The target was a peptidase A2 domain-containing protein from Candidatus Woesearchaeota.

Target sequence: MSKSFRYKEMNRPKGGGSAKTPMLPITLIGDNSFDSFGLIDSGADYSVIPEGIAQLLGLKYDGEKHPTFGIGGSVHCIDSKMQIQIEMDRRKYTIIIPVKVILGKKGDDMPILIGRAVFFDKFEITFMQKQMKFRLKKV

Starting nanobody binder, numbered sequentially along the chain: DVQLVESGGGVVQPGGSLRLSCVASGYISGVVIIGWYRQAPGKEREKVAHIFGSDYTIYADSAKGRFTISRDESKNTVYLQMNSLRPEDTAAYYCRAFSYAEYDEYWGQGTLVTVSS

A model of the two together, with the target as the first chain:
């Protein structure tokens, strides 16, 4: 089962213009489930969400606080896991992925990142940059 | 189309209070972050206070204990109550909304706050 998705045009911070990026439509499942997009990031070991999203979903992130390195310096995070649903044609795939919950106000500006852990084991991802598309294949 | 319109800015003395309002016209689907940024002359725009959904709030360190963000969904309005104002709070204050479902952001045109004796 595979499906192609068009890149999504996203405005960068002021002065940066816009860029088309591989944003995957996903449903975040939790206390308050909602639709969003996740940026597919093969350079990230783990998925990343801001604390506000973790709160809305009712995620448990009461583990040990630790630093992580990002653009703009180090930030603190807590490990958790998040249930996401991906619709591919007439089928919905629900998976649980590990995530780093970015603490404090710095996470507000970050996209929801979909990193390699678990997600890249469940899906083969083909980036077709010239067509500004990517394809997921369930494996 | 979504428009954000700020109001409530003005000139106040140190120690004074102002209440900013941000009224959204139109409908933004899905979960929304709404909040306030400010930009002082010669400085970068910075976060002040945000609401995720209906009741999860985050404040910048400079705002904690003095500013309160709140939302009245029946009026499609977000407020910033600013108390104990200081000259360093002088800035243009901007309302921002971000929709996760649309993955898109909206900005108001800003309202000026001047704190001077």
């Amino acid at each position: 089962m595979s499906k192609s998705f068009r890149y999504k045009e996203m405005n960068r911070p002021k002065g940066g213009g816009s860029a088309k990026t591989p944003m995957l439509p996903i449903t975040l499942i939790g206390d308050n489930s909602f639709d969003s997009f996740g940026l597919i990031d093969s350079g990230a070991d783990y998925s990343v969400i801001p604390e506000g999203i973790a709160q809305l979903l009712g995620l448990k992130y009461d583990g040990e606080k630790h630093p992580t390195f990002g653009i703009g310096g180090s930030v603190h995070c807590i490990d958790s896991k998040m249930q996401i649903q991906i619709e591919m044609d007439r089928r919905k795939y629900t998976i649980i992925i590990p995530v780093k919950v970015i603490l404090g106000k710095k996470g507000d500006d970050m996209p929801i990142l979909i990193g390699r852990a678990v997600f890249f084991d469940k899906f083969e991802i083909t980036f077709m940059q010239k067509q500004m598309k990517f394809r997921l294949k369930k494996v | 189309d979504v428009q954000l319109v700020e109001s409530g800015g003005g000139v106040v003395q140190p120690g004074g209070s102002l209440r900013l309002s941000c009224v959204a016209s139109g409908y933004i689907s899905g979960v929304v972050i709404i909040g306030w940024y400010r930009q002082a002359p010669g400085k970068e725009r910075e976060k002040v206070a945000h609401i995720f959904g209906s009741d999860y709030t985050i404040y910048a360190d400079s705002a904690k204990g003095r500013f309160t963000i709140s939302r009245d969904e029946s009026k499609n309005t977000v407020y910033l109550q600013m108390n104990s104002l200081r000259p360093e709070d002088t800035a243009a204050y901007y309302c921002r909304a971000f929709s996760y479902a649309e993955y898109d952001e909206y900005w108001g045109q800003g309202t000026l706050v001047t704190v001077s004796s």

Nothing was measured in the laboratory, and every structure and change in binding described here was a model's prediction.

With Tyr100Asn, the predicted affinity of the binder for the target fell sharply. In the starting design, Tyr100 in the binder's CDR3 loop rested against target residues Phe34, Ser36, Ile53 and Ile112. The mutant could not be placed reliably on the target. Asparagine is short and polar, so it was probably a poor cover for this largely hydrophobic patch.

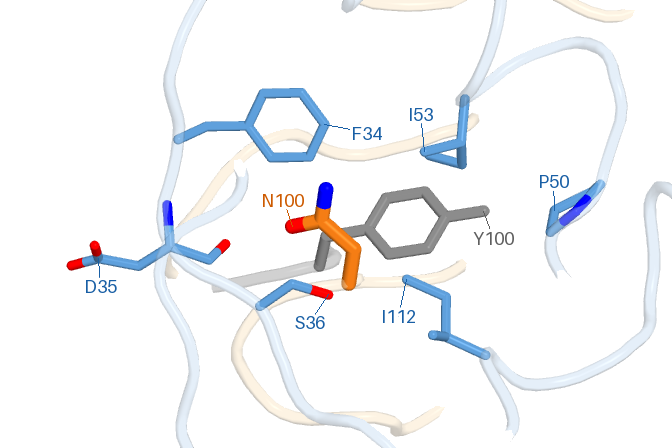
Tyr100Asn near target Phe34, Ser36, Ile53 and Ile112, with the old side chain in gray, the new one in orange and target residues in blue. Here and below, any dashes link polar atoms that lie close in one sampled model; a bond that most other predictions lack is treated as absent in the text.

The paired edits Val31Leu and Tyr59Arg compromised predicted affinity relative to the starting design. In CDR1, Leu31 kept valine's contact with target Phe34 and also reached Ile53 and Leu56. In CDR2, Tyr59 had grazed target Lys105, whereas Arg59 found no lasting partner. Binder Tyr100 gained hydrogen bonds to the target backbone but left Phe34, and binder Tyr103 lost its bond to the backbone of target Ile112. These shifts may have outweighed the added packing, although neither edit could be blamed alone.

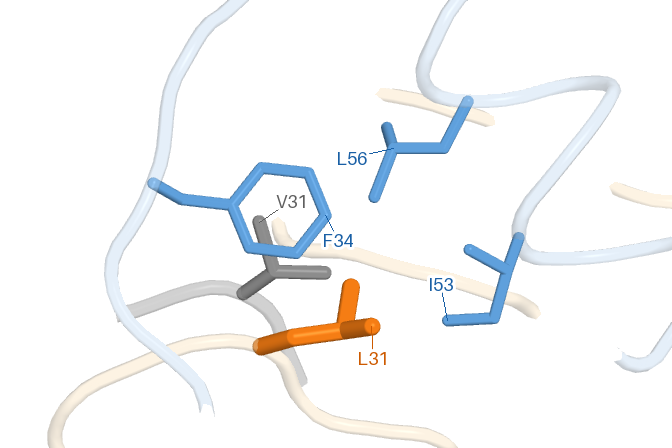
Val31Leu with target Phe34, Ile53 and Leu56.

Modelled binding after Tyr100Phe deteriorated. The edit removed only the hydroxyl from the ring lying against target Phe34, Ser36, Ile53 and Ile112, yet no dependable binding arrangement emerged. An aromatic ring alone was apparently not enough. The starting contacts did not explain why, since they included no hydrogen bond from that hydroxyl.

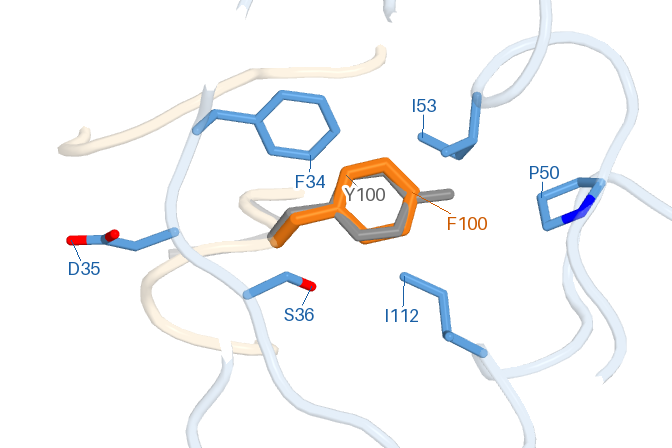
Tyr100Phe among target Phe34, Ser36, Ile53 and Ile112.

For the Tyr56Leu mutant, the computed verdict was that binding was destabilized. Tyr56 in the binder's CDR2 had lain along a target helix, against Glu51, Gly52 and Gln55, and the mutant's position was uncertain. A flat ring can settle over the surface that a helical glycine leaves open, and branched leucine may have fitted less well. The starting design remained the best design so far.

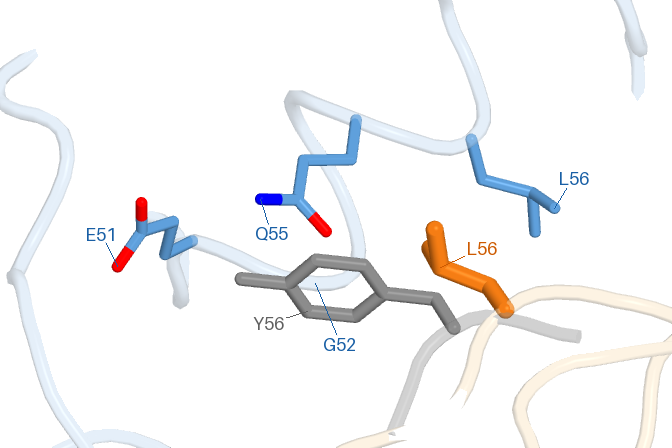
Tyr56Leu beside target Glu51, Gly52 and Gln55.

With Phe52Tyr and Ala101Ser together, predicted affinity rose greatly. In CDR2, Tyr52 kept phenylalanine's contacts with target Gly52 and Asp108, added Ile53, and hydrogen-bonded to Asp108 and the backbone of Asp109. Its hydroxyl plausibly tied a ring resting on the target's helix to the neighboring acidic loop. In CDR3, Ala101 had only brushed target Asp35 and Phe37, while Ser101 sat against Asp35. Elsewhere, binder Ile58 gained contact with target Asp108, and binder Tyr103 lost its contacts with target Pro111 and Ile112. The credit could not be divided between the edits, and both were carried forward in the best design so far.

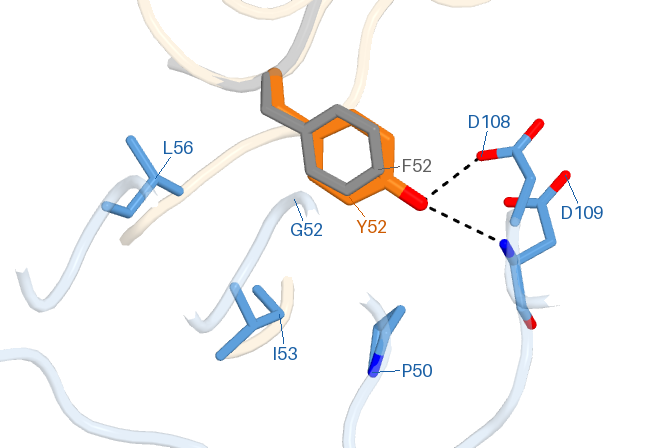
Phe52Tyr with target Gly52, Ile53, Asp108 and Asp109.

The Gly53Leu edit, made on this new design, reduced predicted affinity. Like the glycine before it, the leucine in CDR2 hardly met target Leu56. Binder Ser54 picked up that residue and binder Tyr100 bonded to the backbone of target Met110, but binder Tyr52 lost its packing against target Asp108 and its bond to the Asp109 backbone. The added bulk seemed to disturb a useful neighbor.

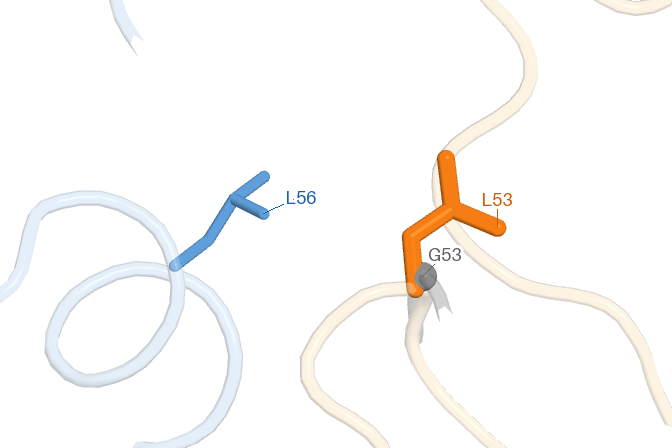
Gly53Leu near target Leu56.

Predicted binding after Tyr100Leu weakened. In the best design so far, the binder's tyrosine lay against target Ser36, Ile53 and Ile112. Leucine touched Phe34 and Ile53 and bonded through its backbone to Ser36, but no longer reached Ile112. Binder Ser101 traded packing for a hydrogen bond at target Asp35, and binder Tyr52 again lost its bond to target Asp109. Hydrophobic character apparently could not replace tyrosine's length and shape.

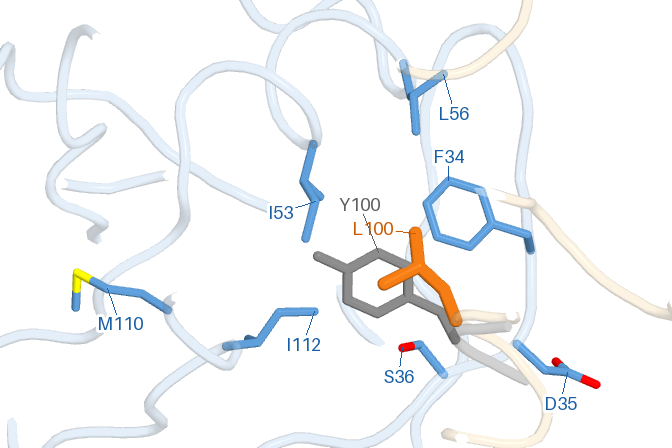
Tyr100Leu among target Phe34, Ser36, Ile53 and Ile112.

The mutant combining Tyr103Ser and Glu105Arg was predicted to be strongly destabilizing for binding. In the binder's CDR3, Tyr103 had nestled against target Lys8, Met23 and Phe37, and Glu105 had hydrogen-bonded to target Asn11. Afterward, the model found no convincing complex. Losing the ring's broad surface, reversing the charge, or both could have been responsible.

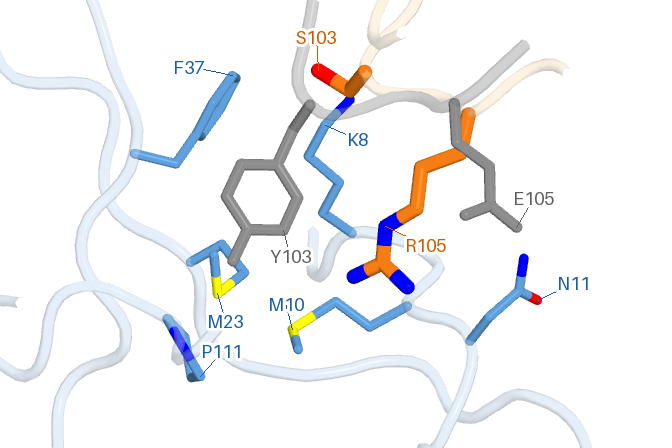
Tyr103Ser and Glu105Arg, laid onto the earlier design's pose, with target Lys8, Asn11, Met23 and Phe37.

With Tyr52Val, computed affinity dropped steeply. Binder Tyr52 had spanned from target Gly52 and Ile53 to Asp108 and Asp109, and without it the binder had no trustworthy placement. Valine is much shorter and its side chain cannot form hydrogen bonds, so it probably could not bridge helix and loop.

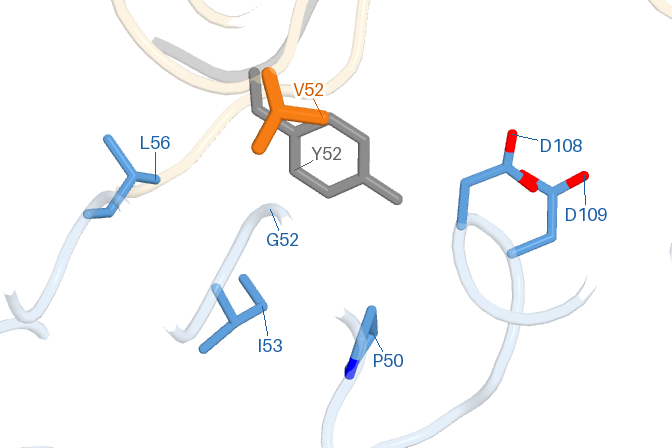
Tyr52Val with target Gly52, Ile53, Asp108 and Asp109.

The Glu102Lys edit boosted predicted affinity for the target. Glu102 in CDR3 had made only glancing contact with target Lys8, whereas Lys102 hydrogen-bonded to it through the binder's backbone. Binder Val32 also gained contact with target Phe34. Since the new bond did not use the introduced side chain, the benefit may have been indirect, perhaps from a shift in the loop or in overall charge. The edit joined Phe52Tyr and Ala101Ser in the best design so far.

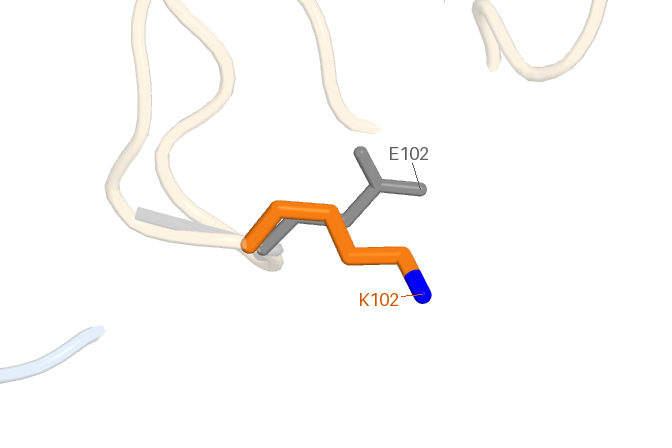
Glu102Lys, with no target residue close enough to be drawn.

Modelled binding after Gly53Tyr deteriorated severely. The new ring did press against target Leu56, which glycine had scarcely reached, and binder Ser54 and Ile58 gained contacts with target Leu56 and Gly104, respectively. However, binder Tyr37 and Tyr52 lost their hydrogen bonds to target Asp109, and binder Val32 left target Phe34. As with leucine here, a larger residue appeared to cost the binder part of its hold on the acidic loop.

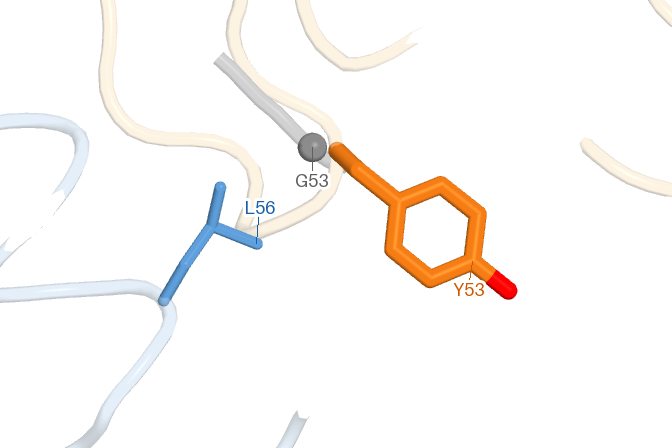
Gly53Tyr near target Leu56.

For the mutant carrying Val32Ala and Tyr56Arg, the prediction was a large destabilization of binding. Val32 in CDR1 had touched target Phe34 and Leu56, while binder Tyr56 had covered target Glu51, Gly52 and Gln55 and hydrogen-bonded to Glu51. Arginine might have been expected to pair with that glutamate, but no reliable complex emerged. Both edits probably sacrificed packing, and their effects could not be separated.

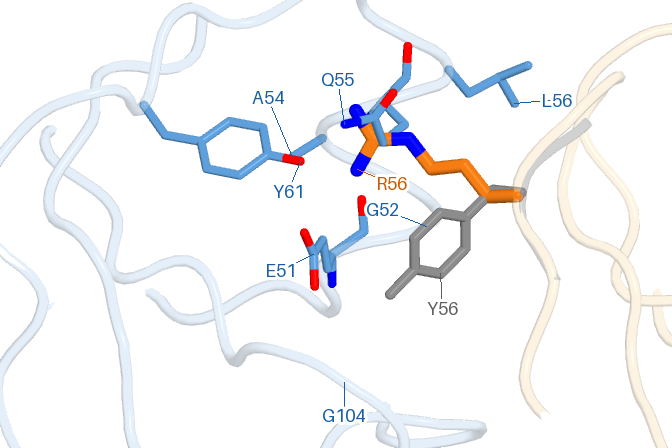
Tyr56Arg, laid onto the earlier design's pose, beside target Glu51, Gly52 and Gln55.

With Gly53Leu and Tyr56Asp, predicted affinity fell a long way. Binder Gly53 had sat at the edge of target Leu56, with Tyr56 along the same target helix, and the mutant's contacts could not be assigned with confidence. Gly53Leu had already been unfavorable alone in an earlier design. Aspartate probably added to the cost by removing the ring and bringing a negative charge near target Glu51.

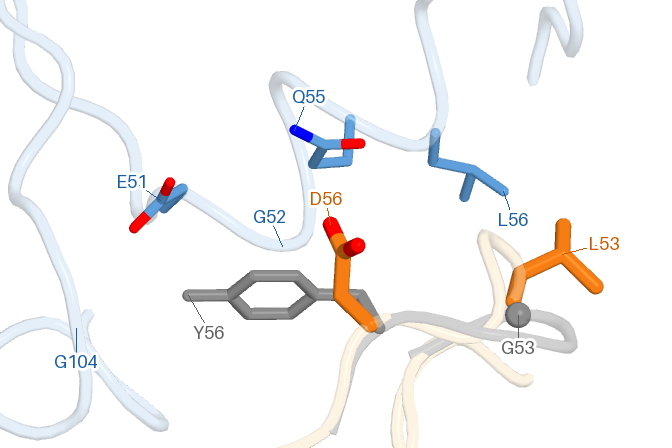
Gly53Leu and Tyr56Asp, laid onto the earlier design's pose, with target Glu51, Gly52, Gln55 and Leu56.

The Val32Lys and Tyr100Trp edits together badly compromised predicted affinity. Both original binder residues had touched target Phe34, with Val32 also meeting Leu56 and Tyr100 meeting Ser36, Ile53 and Ile112. The model could not settle on a placement for the mutant. Lysine may have put a charge against hydrophobic surface, and tryptophan may have been too bulky, but neither was tested alone.

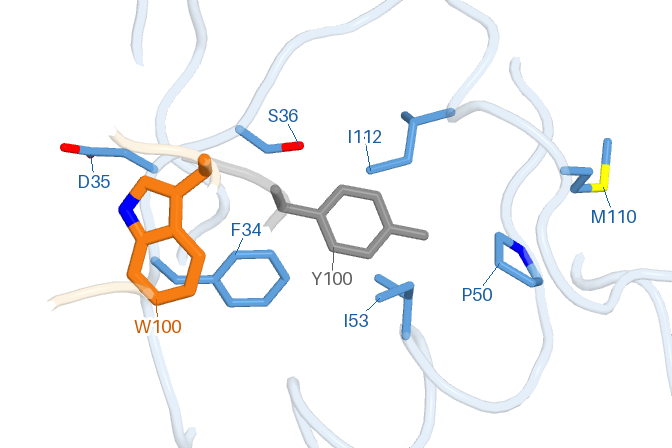
Tyr100Trp, laid onto the earlier design's pose, among target Phe34, Ser36, Ile53 and Ile112.

Predicted binding after Ser54Lys remained comparable to that of the best design so far. Neither serine nor lysine at this CDR2 position made a persistent contact with the target, so the longer, charged side chain probably lay in solvent. The edit was not carried forward.

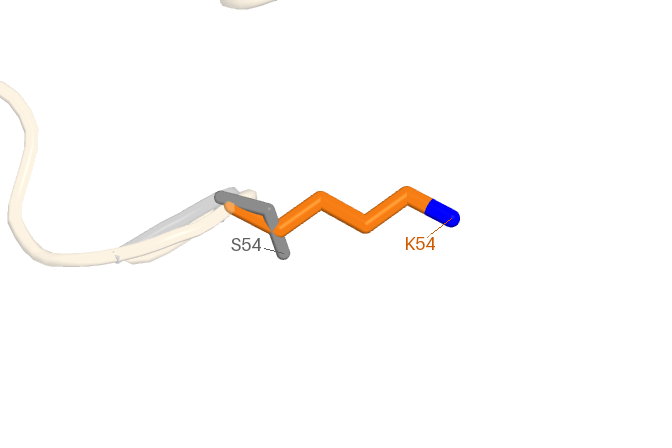
Ser54Lys, with no target residue near enough to be drawn.

For the Tyr52His mutant, the computed verdict was that binding was greatly destabilized. The binder's tyrosine had combined packing at target Gly52 and Ile53 with hydrogen bonds to Asp108 and Asp109, and with histidine the binding arrangement became uncertain. Although histidine is aromatic and can form hydrogen bonds, its smaller ring probably could not deliver a polar group to the same place.

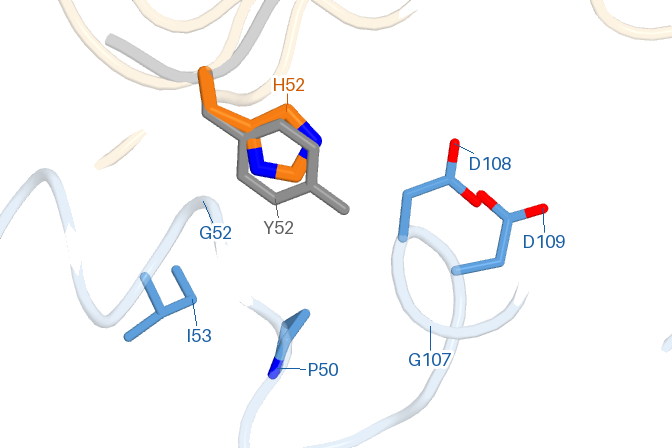
Tyr52His with target Gly52, Ile53, Asp108 and Asp109.

The best design overall carried Phe52Tyr, Ala101Ser and Glu102Lys. It was predicted to bind far better than the starting design, and its interface was modelled with moderate confidence.

Final sequence: DVQLVESGGGVVQPGGSLRLSCVASGYISGVVIIGWYRQAPGKEREKVAHIYGSDYTIYADSAKGRFTISRDESKNTVYLQMNSLRPEDTAAYYCRAFSYSKYDEYWGQGTLVTVSS

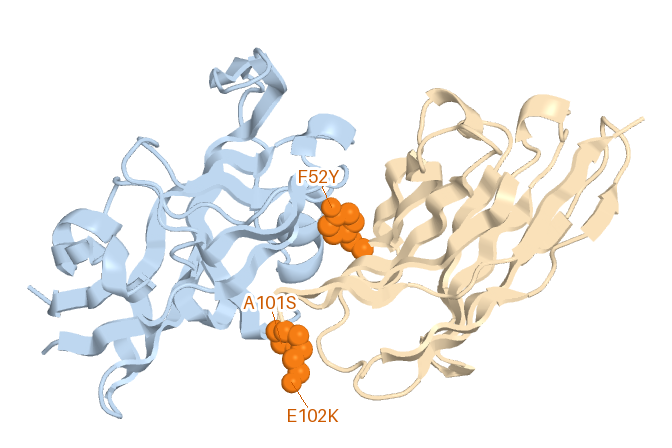
The whole final complex, with the target in pale blue, the binder in pale orange and the side chains that differ from the start as orange spheres.

Against this target, the predictions favored an interface carried by tyrosines. Binder Tyr52 linked the target's helix to its acidic loop, Tyr56 lay along that helix, and Tyr100 covered the hydrophobic patch around target Phe34, Ile53 and Ile112. Binder Tyr103 against target Met23 and Phe37, and the small hydrophobic Val32 against target Phe34 and Leu56, also appeared useful, though each was changed only in a paired edit. In CDR3, the predictions preferred lysine to glutamate at 102, while the separate value of Ser101 remained unknown.

The favored design also surrounded target Asp108 and Asp109 with hydrogen-bond donors and positive charges, from binder Tyr37, Lys47, His50, Tyr52 and Arg96, and paired binder Asp61 with target Lys105. Of these positions, only 52 was varied. The predictions argued against replacing the interface tyrosines, even with similar rings, and against putting bulk at binder Gly53, whereas position 54 tolerated lysine. Mutants that gained contacts elsewhere while losing hydrogen bonds to the acidic loop were consistently predicted to bind less well.